The target was a NUDIX domain-containing protein from Jiella.

Target sequence: MKKQKRRQQVAALPYWIDPDGKLKLLLVTSRDTGRWVLPKGWPMKGRRPHKAAQIEAFEEAGIDGKSRKRAIGTYDYDKDGQIPCRVQVRRIRAARVP

Starting nanobody, numbered sequentially along the chain: QVQLQESGGGSVQPGGSLTLSCAASGYTDSIILMGWFRQAPGKENEGVAAIWLDDGTTTYADSVKGRFTISRDNAKDTVYLRMNSLKPEDTAIYYCASLSLRSRNSPLAGYWGQGTQVTVSS

The predicted pose of the binder on its target:
Amino acid sequence: MKKQKRRQQVAALPYWIDPDGKLKLLLVTSRDTGRWVLPKGWPMKGRRPHKAAQIEAFEEAGIDGKSRKRAIGTYDYDKDGQIPCRVQVRRIRAARVP
Amino acid sequence: QVQLQESGGGSVQPGGSLTLSCAASGYTDSIILMGWFRQAPGKENEGVAAIWLDDGTTTYADSVKGRFTISRDNAKDTVYLRMNSLKPEDTAIYYCASLSLRSRNSPLAGYWGQGTQVTVSS
Repeated sequence: MKKQKRRQQVAALPYWIDPDGKLKLLLVTSRDTGRWVLPKGWPMKGRRPHKAAQIEAFEEAGIDGKSRKRAIGTYDYDKDGQIPCRVQVRRIRAARVP
Repeated sequence: QVQLQESGGGSVQPGGSLTLSCAASGYTDSIILMGWFRQAPGKENEGVAAIWLDDGTTTYADSVKGRFTISRDNAKDTVYLRMNSLKPEDTAIYYCASLSLRSRNSPLAGYWGQGTQVTVSS
């Protein structure tokens, strides 16, 4: 019996520190559902996971910032209802609001 | 689910100190960020302080820097806000908030406590 395998993905949790020092999360909504989602994608050949998360944040949300090397956590989901995925989340401090 | 319970609010004269506590219960292993917001009468909520649970990095609103300190218990289920040199402008309801990662339709879930009143007056 084959155990459930989870495909690995990388994601960004983008945040910004505003001019008053207050932490703001920079979240996106899914076009299909309007739910809050994180910029995410598959691992990139030749890229460390935190660099892949930076690329996904820029490509999906226009966020230019640095990712921490360590993941802050993970979550699981089924991509397209069928593909079990595990997403490693890294926080990214934005240099400026896009 | 995560539940948050604040305590430690009260009345104090200007220049005084208070320490707020926020105890988390439930699925606390999922929590990645905890913090404090406040709402004064007739104003919107504003962030006060936050702590990232992965490495303990903190942030503070400029209005409270040097006076307030956010910290957490080593067990990471309780955070504190030590408030020193309190001013009348700090009068507000203070809310604990948390952010979790979860394995549902939305990867993020936010939770709020019920709030605790802090009053700074002569």

All structures and binding effects below were predicted by a model, and experiments might show something different.

## Mutant 1: Ser103→Asp

Ser103, in the nanobody's CDR3, lay against target Asp76 and hydrogen-bonded to its backbone. The mutation to Asp was computed to be unfavorable. Asp103 only grazed target Tyr75, and binder Ser106 lost its hydrogen bond to the backbone of target Trp36. Repulsion from Asp76 may have shifted this version of the loop.

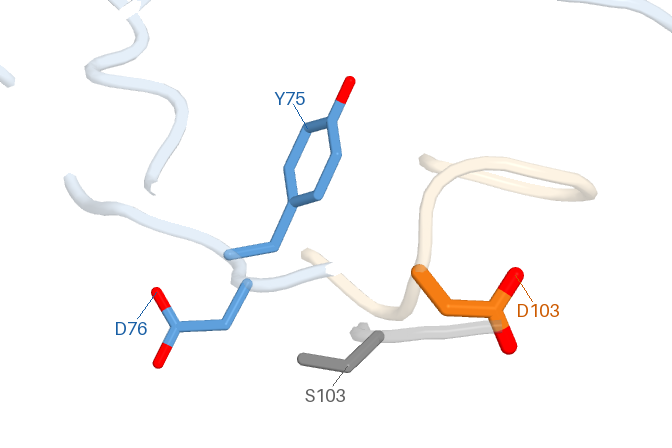
Ser103→Asp, with the old side chain in gray, the new one in orange, and target Tyr75 and Asp76 in blue. These views use one predicted model apiece and draw its polar contacts as dashes; some don't hold up in repeat predictions, and the text doesn't count them.

## Mutant 2: Thr57→Trp, Leu101→Tyr, Leu108→Val

Thr57 in CDR2 hydrogen-bonded to target Arg91. In CDR3, Leu101 covered target Gly73, Thr74, Tyr75 and Val89, while Leu108 touched target Leu27 and Leu38. The mutant ranked far worse than the parent sequence and could not be placed reliably. Either aromatic ring might have crowded the interface, but neither was tested alone.

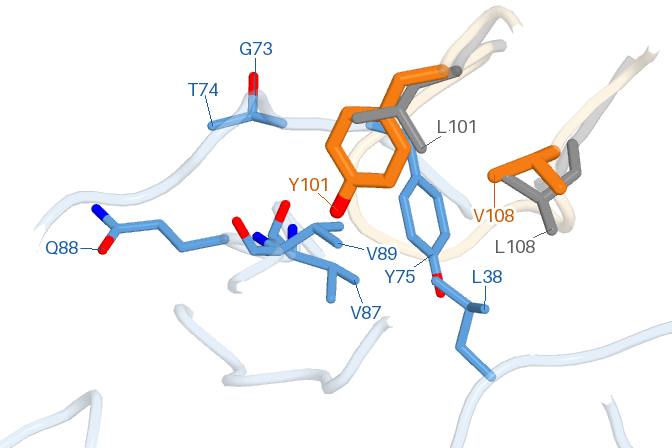
Leu101→Tyr and Leu108→Val laid onto the parent's pose, with target Leu38, Tyr75 and Val89.

## Mutant 3: Arg102→Val

Arg102 in CDR3 made only glancing contact with target Tyr75. With Val there, the nanobody was expected to be a stronger binder, and it became the parent sequence. Val102 was equally peripheral. Binder Ser106 gained contact with target Arg35, while binder Leu101 and Pro107 lost some packing. The contacts did not explain the gain, though a β-branched residue may have favored an extended backbone.

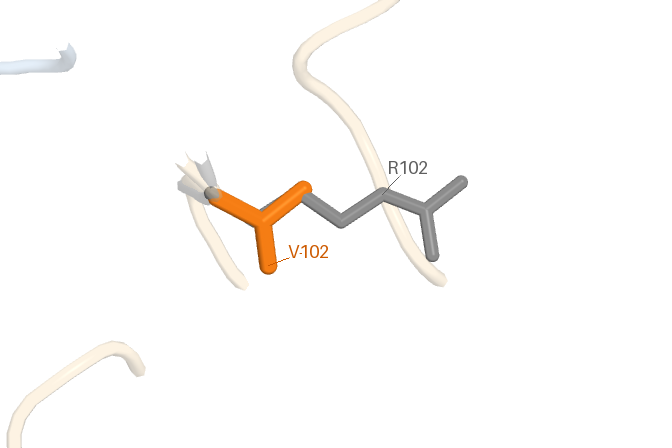
Arg102→Val, with no target residue close enough to draw.

## Mutant 4: Thr57→Glu, Ser103→Asp

Both old residues made hydrogen bonds, Thr57 to target Arg91 and Ser103 to the backbone of target Asp76. This pair ranked about level with the parent sequence and was not kept. Glu57 formed salt bridges with target Arg68 and Arg91, and Asp103 held the backbone bond despite the nearby like charge. The cost of desolvating new charges may have offset the bridges.

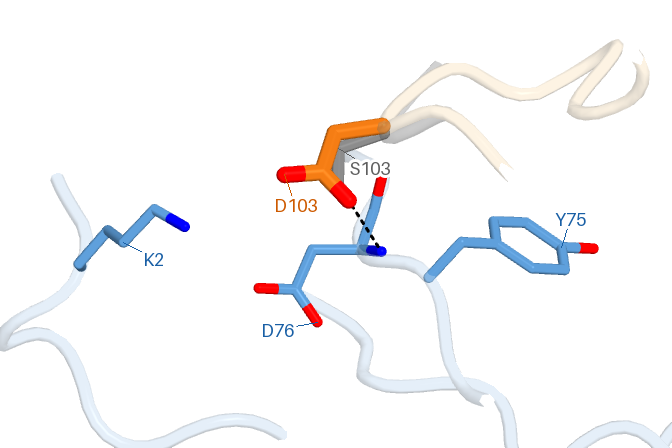
Ser103→Asp with target Lys2, Tyr75 and Asp76.

## Mutant 5: Leu33→Trp, Ser103→Lys, Leu108→Phe

Leu33 in CDR1 brushed target Leu23, Ser103 bonded to target Asp76, and Leu108 rested on target Leu27 and Leu38. A much weaker binder was expected from these mutations. No dependable pose emerged, perhaps because the larger side chains did not fit.

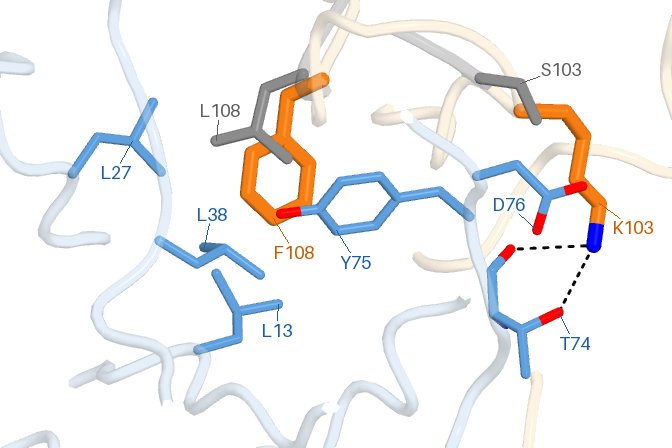
Leu108→Phe and Ser103→Lys with target Leu13, Leu27, Leu38 and Asp76.

## Mutant 6: Ser103→Arg

Arg replaced the small Ser103 that bonded to the backbone of target Asp76. The result ranked worse. Arg103 made a salt bridge with Asp76 but gave up the backbone hydrogen bond, suggesting that this bond mattered more than complementary charge.

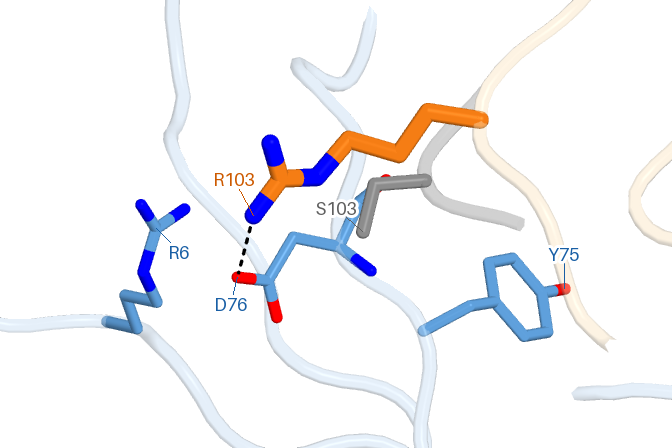
Ser103→Arg with target Arg6, Tyr75 and Asp76.

## Mutant 7: Asp54→Glu, Thr59→Ser, Ser106→Arg

In CDR2, Asp54 paired with target Arg91, touched Ile72 and made a backbone hydrogen bond to Arg70, while Thr59 touched target Ile17. Ser106 in CDR3 met target Arg35 and the Trp36 backbone. The combination was computed to be highly unfavorable.

Glu54 formed salt bridges with target Arg70 and Arg91, and Ser59 touched target Leu23. However, the hydrogen bonds from binder positions 54, 57 and 106 disappeared, and their loss plausibly outweighed the added charge pairing.

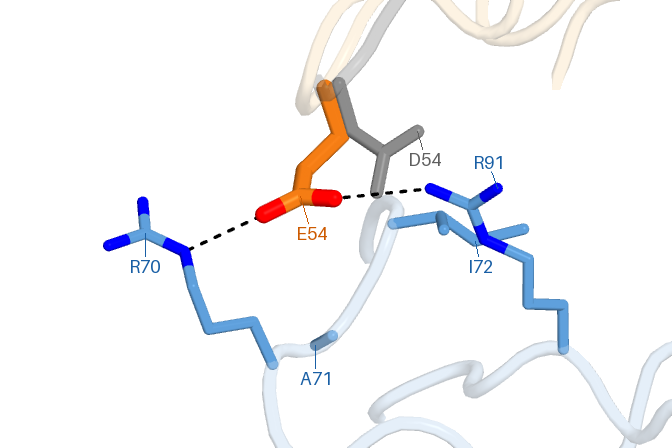
Asp54→Glu with target Arg70, Ile72 and Arg91.

## Mutant 8: Ser103→Asp

Ser103, still bonded to the backbone of target Asp76, was changed to Asp alone, now beside binder Val102. The ranking was essentially unchanged, and the parent sequence stayed. Unlike in mutant 1, Asp103 retained the bond, and binder Asn105 gained one to target Lys40. Tolerance of Asp therefore seemed to depend on its neighbor at position 102.

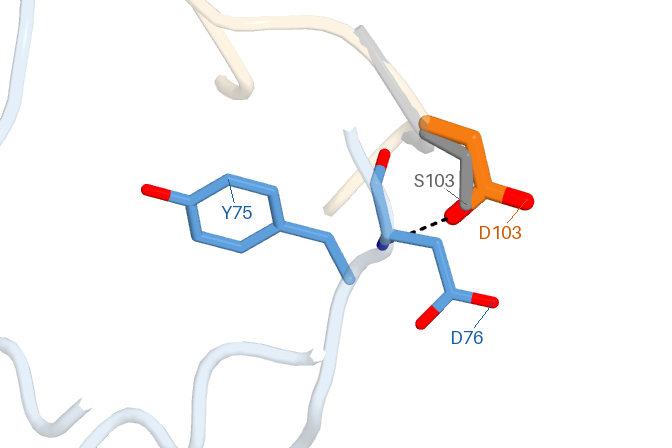
Ser103→Asp beside target Tyr75 and Asp76.

## Mutant 9: Asp54→Thr, Asn105→Asp

Asp54 engaged target Arg70, Ile72 and Arg91, and Asn105 in CDR3 leaned on target Tyr77. This mutant ranked far worse. Thr54 kept only the Ile72 contact, while Asp105 traded Tyr77 for a backbone hydrogen bond to target Arg35. Losing the Arg91 salt bridge was a likely cost, although either mutation could have been responsible.

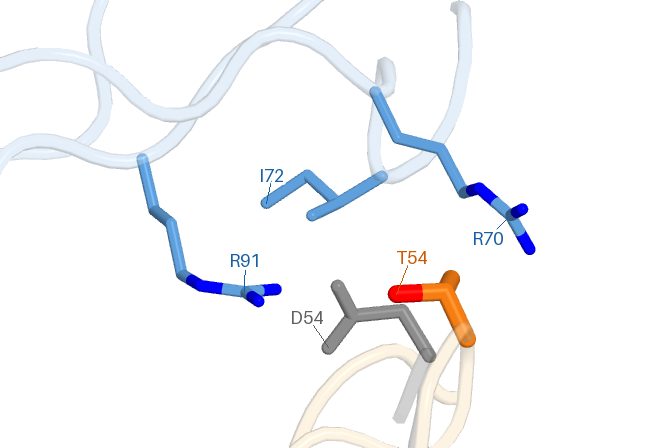
Asp54→Thr with target Arg70, Ile72 and Arg91.

## Mutant 10: Leu99→Val, Val102→Leu, Pro107→Lys

Within CDR3, Leu99 touched target Leu25, Val102 skimmed target Tyr75, and Pro107 sat against target Leu38 and Tyr75. The mutant was expected to be a far weaker binder, and its placement was uncertain. Putting a flexible, charged Lys where a rigid Pro met a hydrophobic surface was one possible cause.

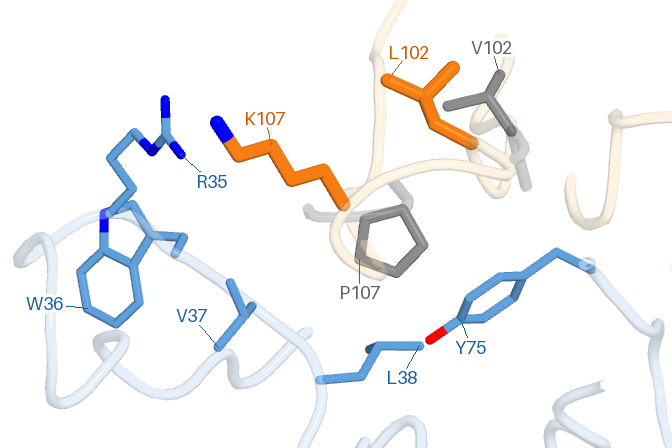
Pro107→Lys and Val102→Leu with target Val37, Leu38 and Tyr75.

## Mutant 11: Asp54→Val, Thr57→Gly, Leu108→Tyr

Asp54 and Thr57 both held target Arg91, and Leu108 contacted target Leu27 and Leu38. Together the mutations were computed to be strongly unfavorable. Val54 lay against target Arg70 and Ile72 without a salt bridge, Gly57 made no lasting contact, and Tyr108 retained only Leu27. CDR3 also lost its bonds to the backbone of target Asp76, suggesting that the disturbance spread beyond the mutated sites.

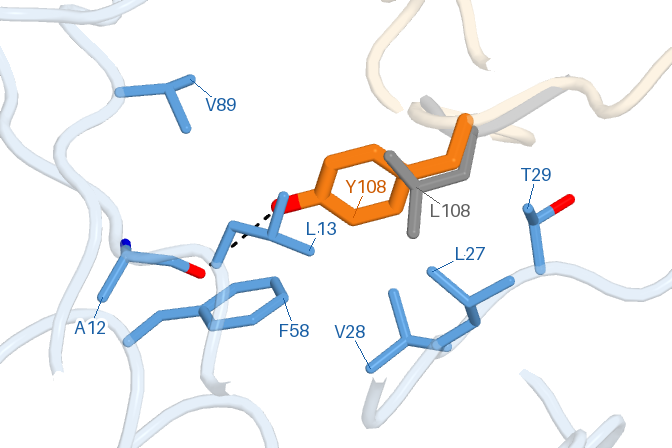
Leu108→Tyr, with the old binder laid onto the new pose, near target Leu13, Leu27 and Phe58.

## Mutant 12: Val102→Phe

Val102 scarcely reached target Tyr75. Phe in its place ranked worse. The ring made no closer contact, and binder Arg104 lost its backbone-to-backbone hydrogen bond with target Asp76. Position 102 probably acted through the shape of the loop.

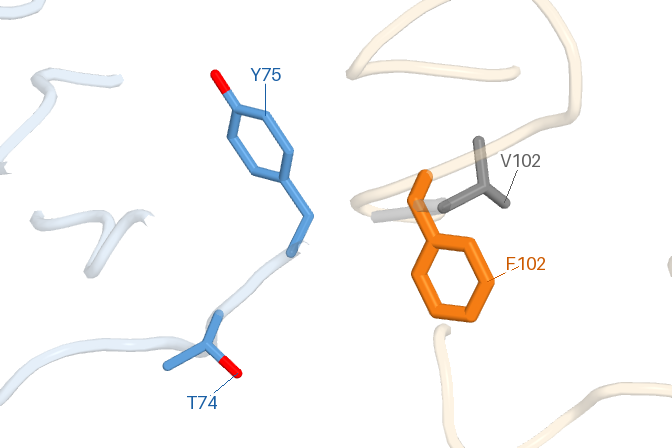
Val102→Phe with target Thr74 and Tyr75.

## Mutant 13: Leu99→Arg, Ser103→Asp

Leu99 rested on target Leu25, and Ser103 bonded to the backbone of target Asp76. The pair was computed to be favorable, and both mutations entered the parent sequence. The new residues preserved those contacts, and binder Leu101 regained target Thr74 and Tyr75. Because Asp103 alone had restored the same packing without a benefit, Arg99 probably made the difference, though its contacts did not show how.

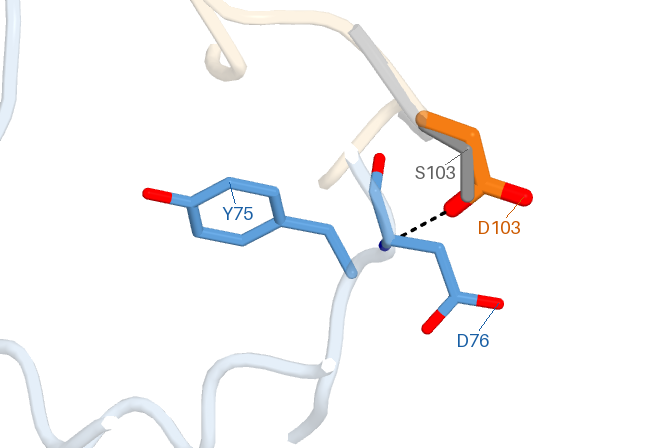
Ser103→Asp next to target Tyr75 and Asp76.

## Mutant 14: Thr57→Glu, Leu108→Val, Gly110→Asn

Thr57 hydrogen-bonded to target Arg91, Leu108 now touched only target Leu27, and Gly110 in CDR3 had no stable partner. The mutant was expected to be a stronger binder, and all three mutations were carried forward.

Glu57 formed salt bridges with target Arg68 and Arg91, Val108 reached both target Leu27 and Leu38, and Asn110 made no steady contact. Charge pairing and a neater hydrophobic fit may both have helped. No mutation could be credited alone, and Glu57 had brought no evident gain in mutant 4.

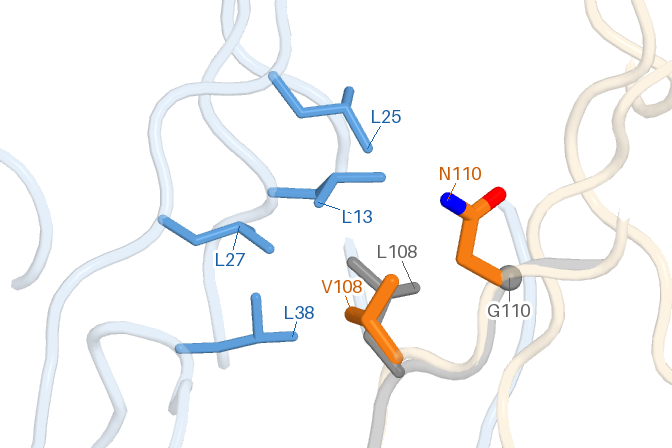
Leu108→Val and Gly110→Asn with target Leu13, Leu25, Leu27 and Leu38.

## Mutant 15: Leu33→Val, Asp103→Lys

Leu33 sat against target Leu23, and Asp103 bonded to the backbone of target Asp76. The double mutant ranked far worse than the parent sequence, and no reliable complex was obtained. Val may have been too short to reach Leu23, or Lys too long to keep the backbone bond.

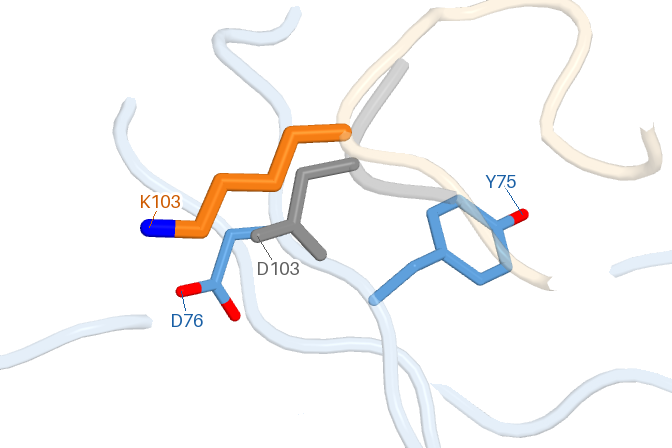
Asp103→Lys with target Tyr75 and Asp76.

## Mutant 16: Asp103→Gly

This mutation removed the side chain that bonded to the backbone of target Asp76 while lying near its negative charge. A weaker binder was expected. Gly103 hardly touched Asp76, binder Arg104 lost its backbone bond there, and binder Asn105 let go of target Lys40 and Tyr77. Anchoring the loop apparently mattered more than relieving the repulsion.

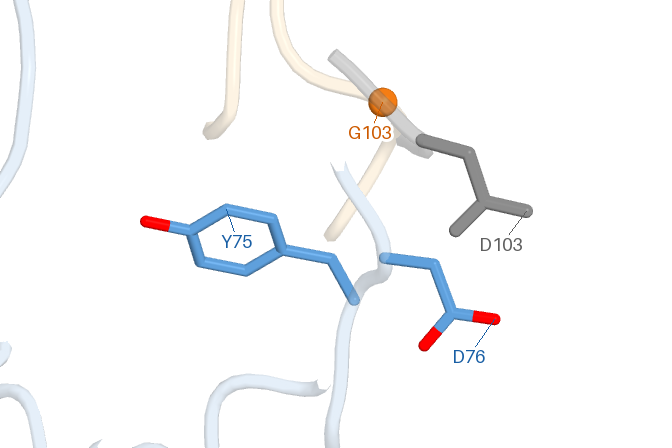
Asp103→Gly with target Tyr75 and Asp76.

## Mutant 17: Asp54→Tyr, Glu57→Asp, Leu101→Pro

Asp54 paired with target Arg91, Glu57 paired with target Arg68 and Arg91, and Leu101 covered target Gly73 through Tyr75 and Val89. The set was computed to be very unfavorable, with no well-defined pose. Removing one acid and shortening another could have weakened the salt bridges, and Pro could have distorted CDR3.

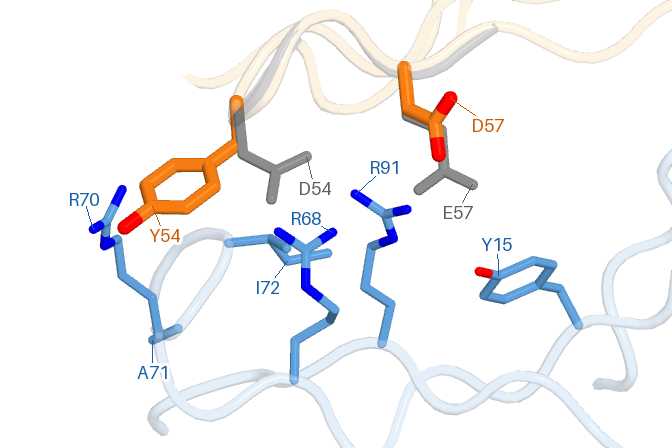
Asp54→Tyr and Glu57→Asp laid onto the parent's pose, with target Arg68, Arg70, Ile72 and Arg91.

## Mutant 18: Leu33→Arg, Asp55→Lys

Leu33 contacted target Leu23, and Asp55 in CDR2 formed salt bridges with target Arg68 and Arg91. This mutant ranked far worse and had no convincing position on the target. Positive charge probably suited neither the hydrophobic contact nor the arginine patch.

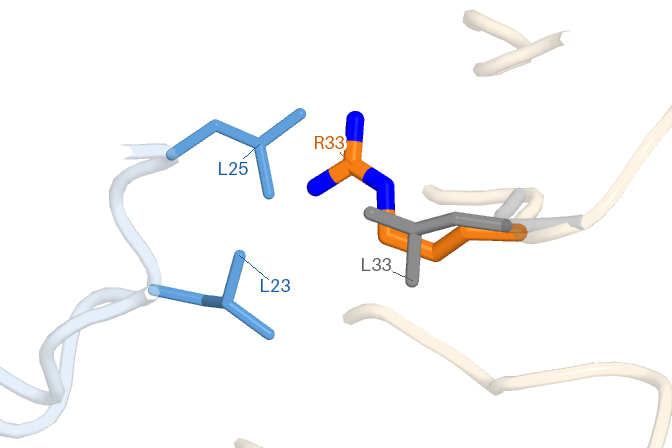
Leu33→Arg laid onto the parent's pose, with target Leu23 and Leu25.

## What the predictions favored

The best design was mutant 14, which carried Thr57→Glu, Leu99→Arg, Arg102→Val, Ser103→Asp, Leu108→Val and Gly110→Asn. It ranked far better than the starting nanobody and had a confidently predicted interface.

Final sequence: QVQLQESGGGSVQPGGSLTLSCAASGYTDSIILMGWFRQAPGKENEGVAAIWLDDGETTYADSVKGRFTISRDNAKDTVYLRMNSLKPEDTAIYYCASRSLVDRNSPVANYWGQGTQVTVSS

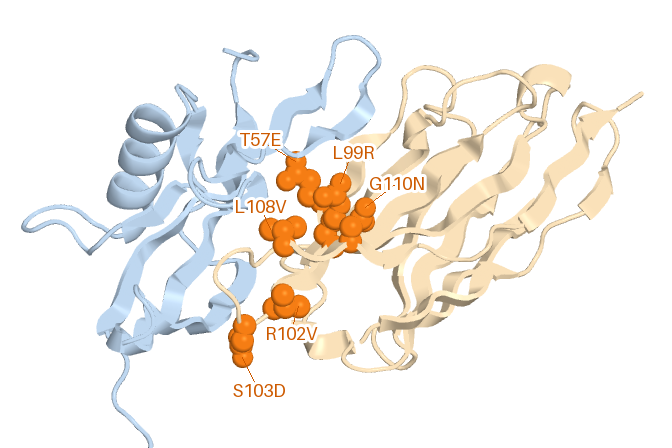
The final complex, with the target in pale blue, the binder in pale orange and the mutated side chains as orange spheres.

The predictions favored an acidic CDR2, with Asp54, Asp55 and Glu57 facing the patch formed by target Arg68 and Arg91. Hydrophobic contact came from binder Leu33 on target Leu23, binder Leu101 on the target strand around Thr74, and binder Pro107 and Val108 around target Leu38. Binder Trp52, against target Leu13, Tyr15, Leu23 and Arg91, was never varied. Nor were framework Glu46 and Asp62, which met target Lys22 and Asp20, respectively.

In CDR3, the preferred pattern was Arg99, a compact Val102, and a short polar residue at 103 that could bond to the backbone of target Asp76, either Ser or, beside Val102, Asp. The clearest choices to avoid were Arg or Gly at 103 and Phe at 102. On the less direct evidence of combined mutations, the predictions also disfavored removing the CDR2 acids, placing Lys at 103 or an aromatic ring at 108, and replacing Leu33, Leu101, Ser106 or Pro107.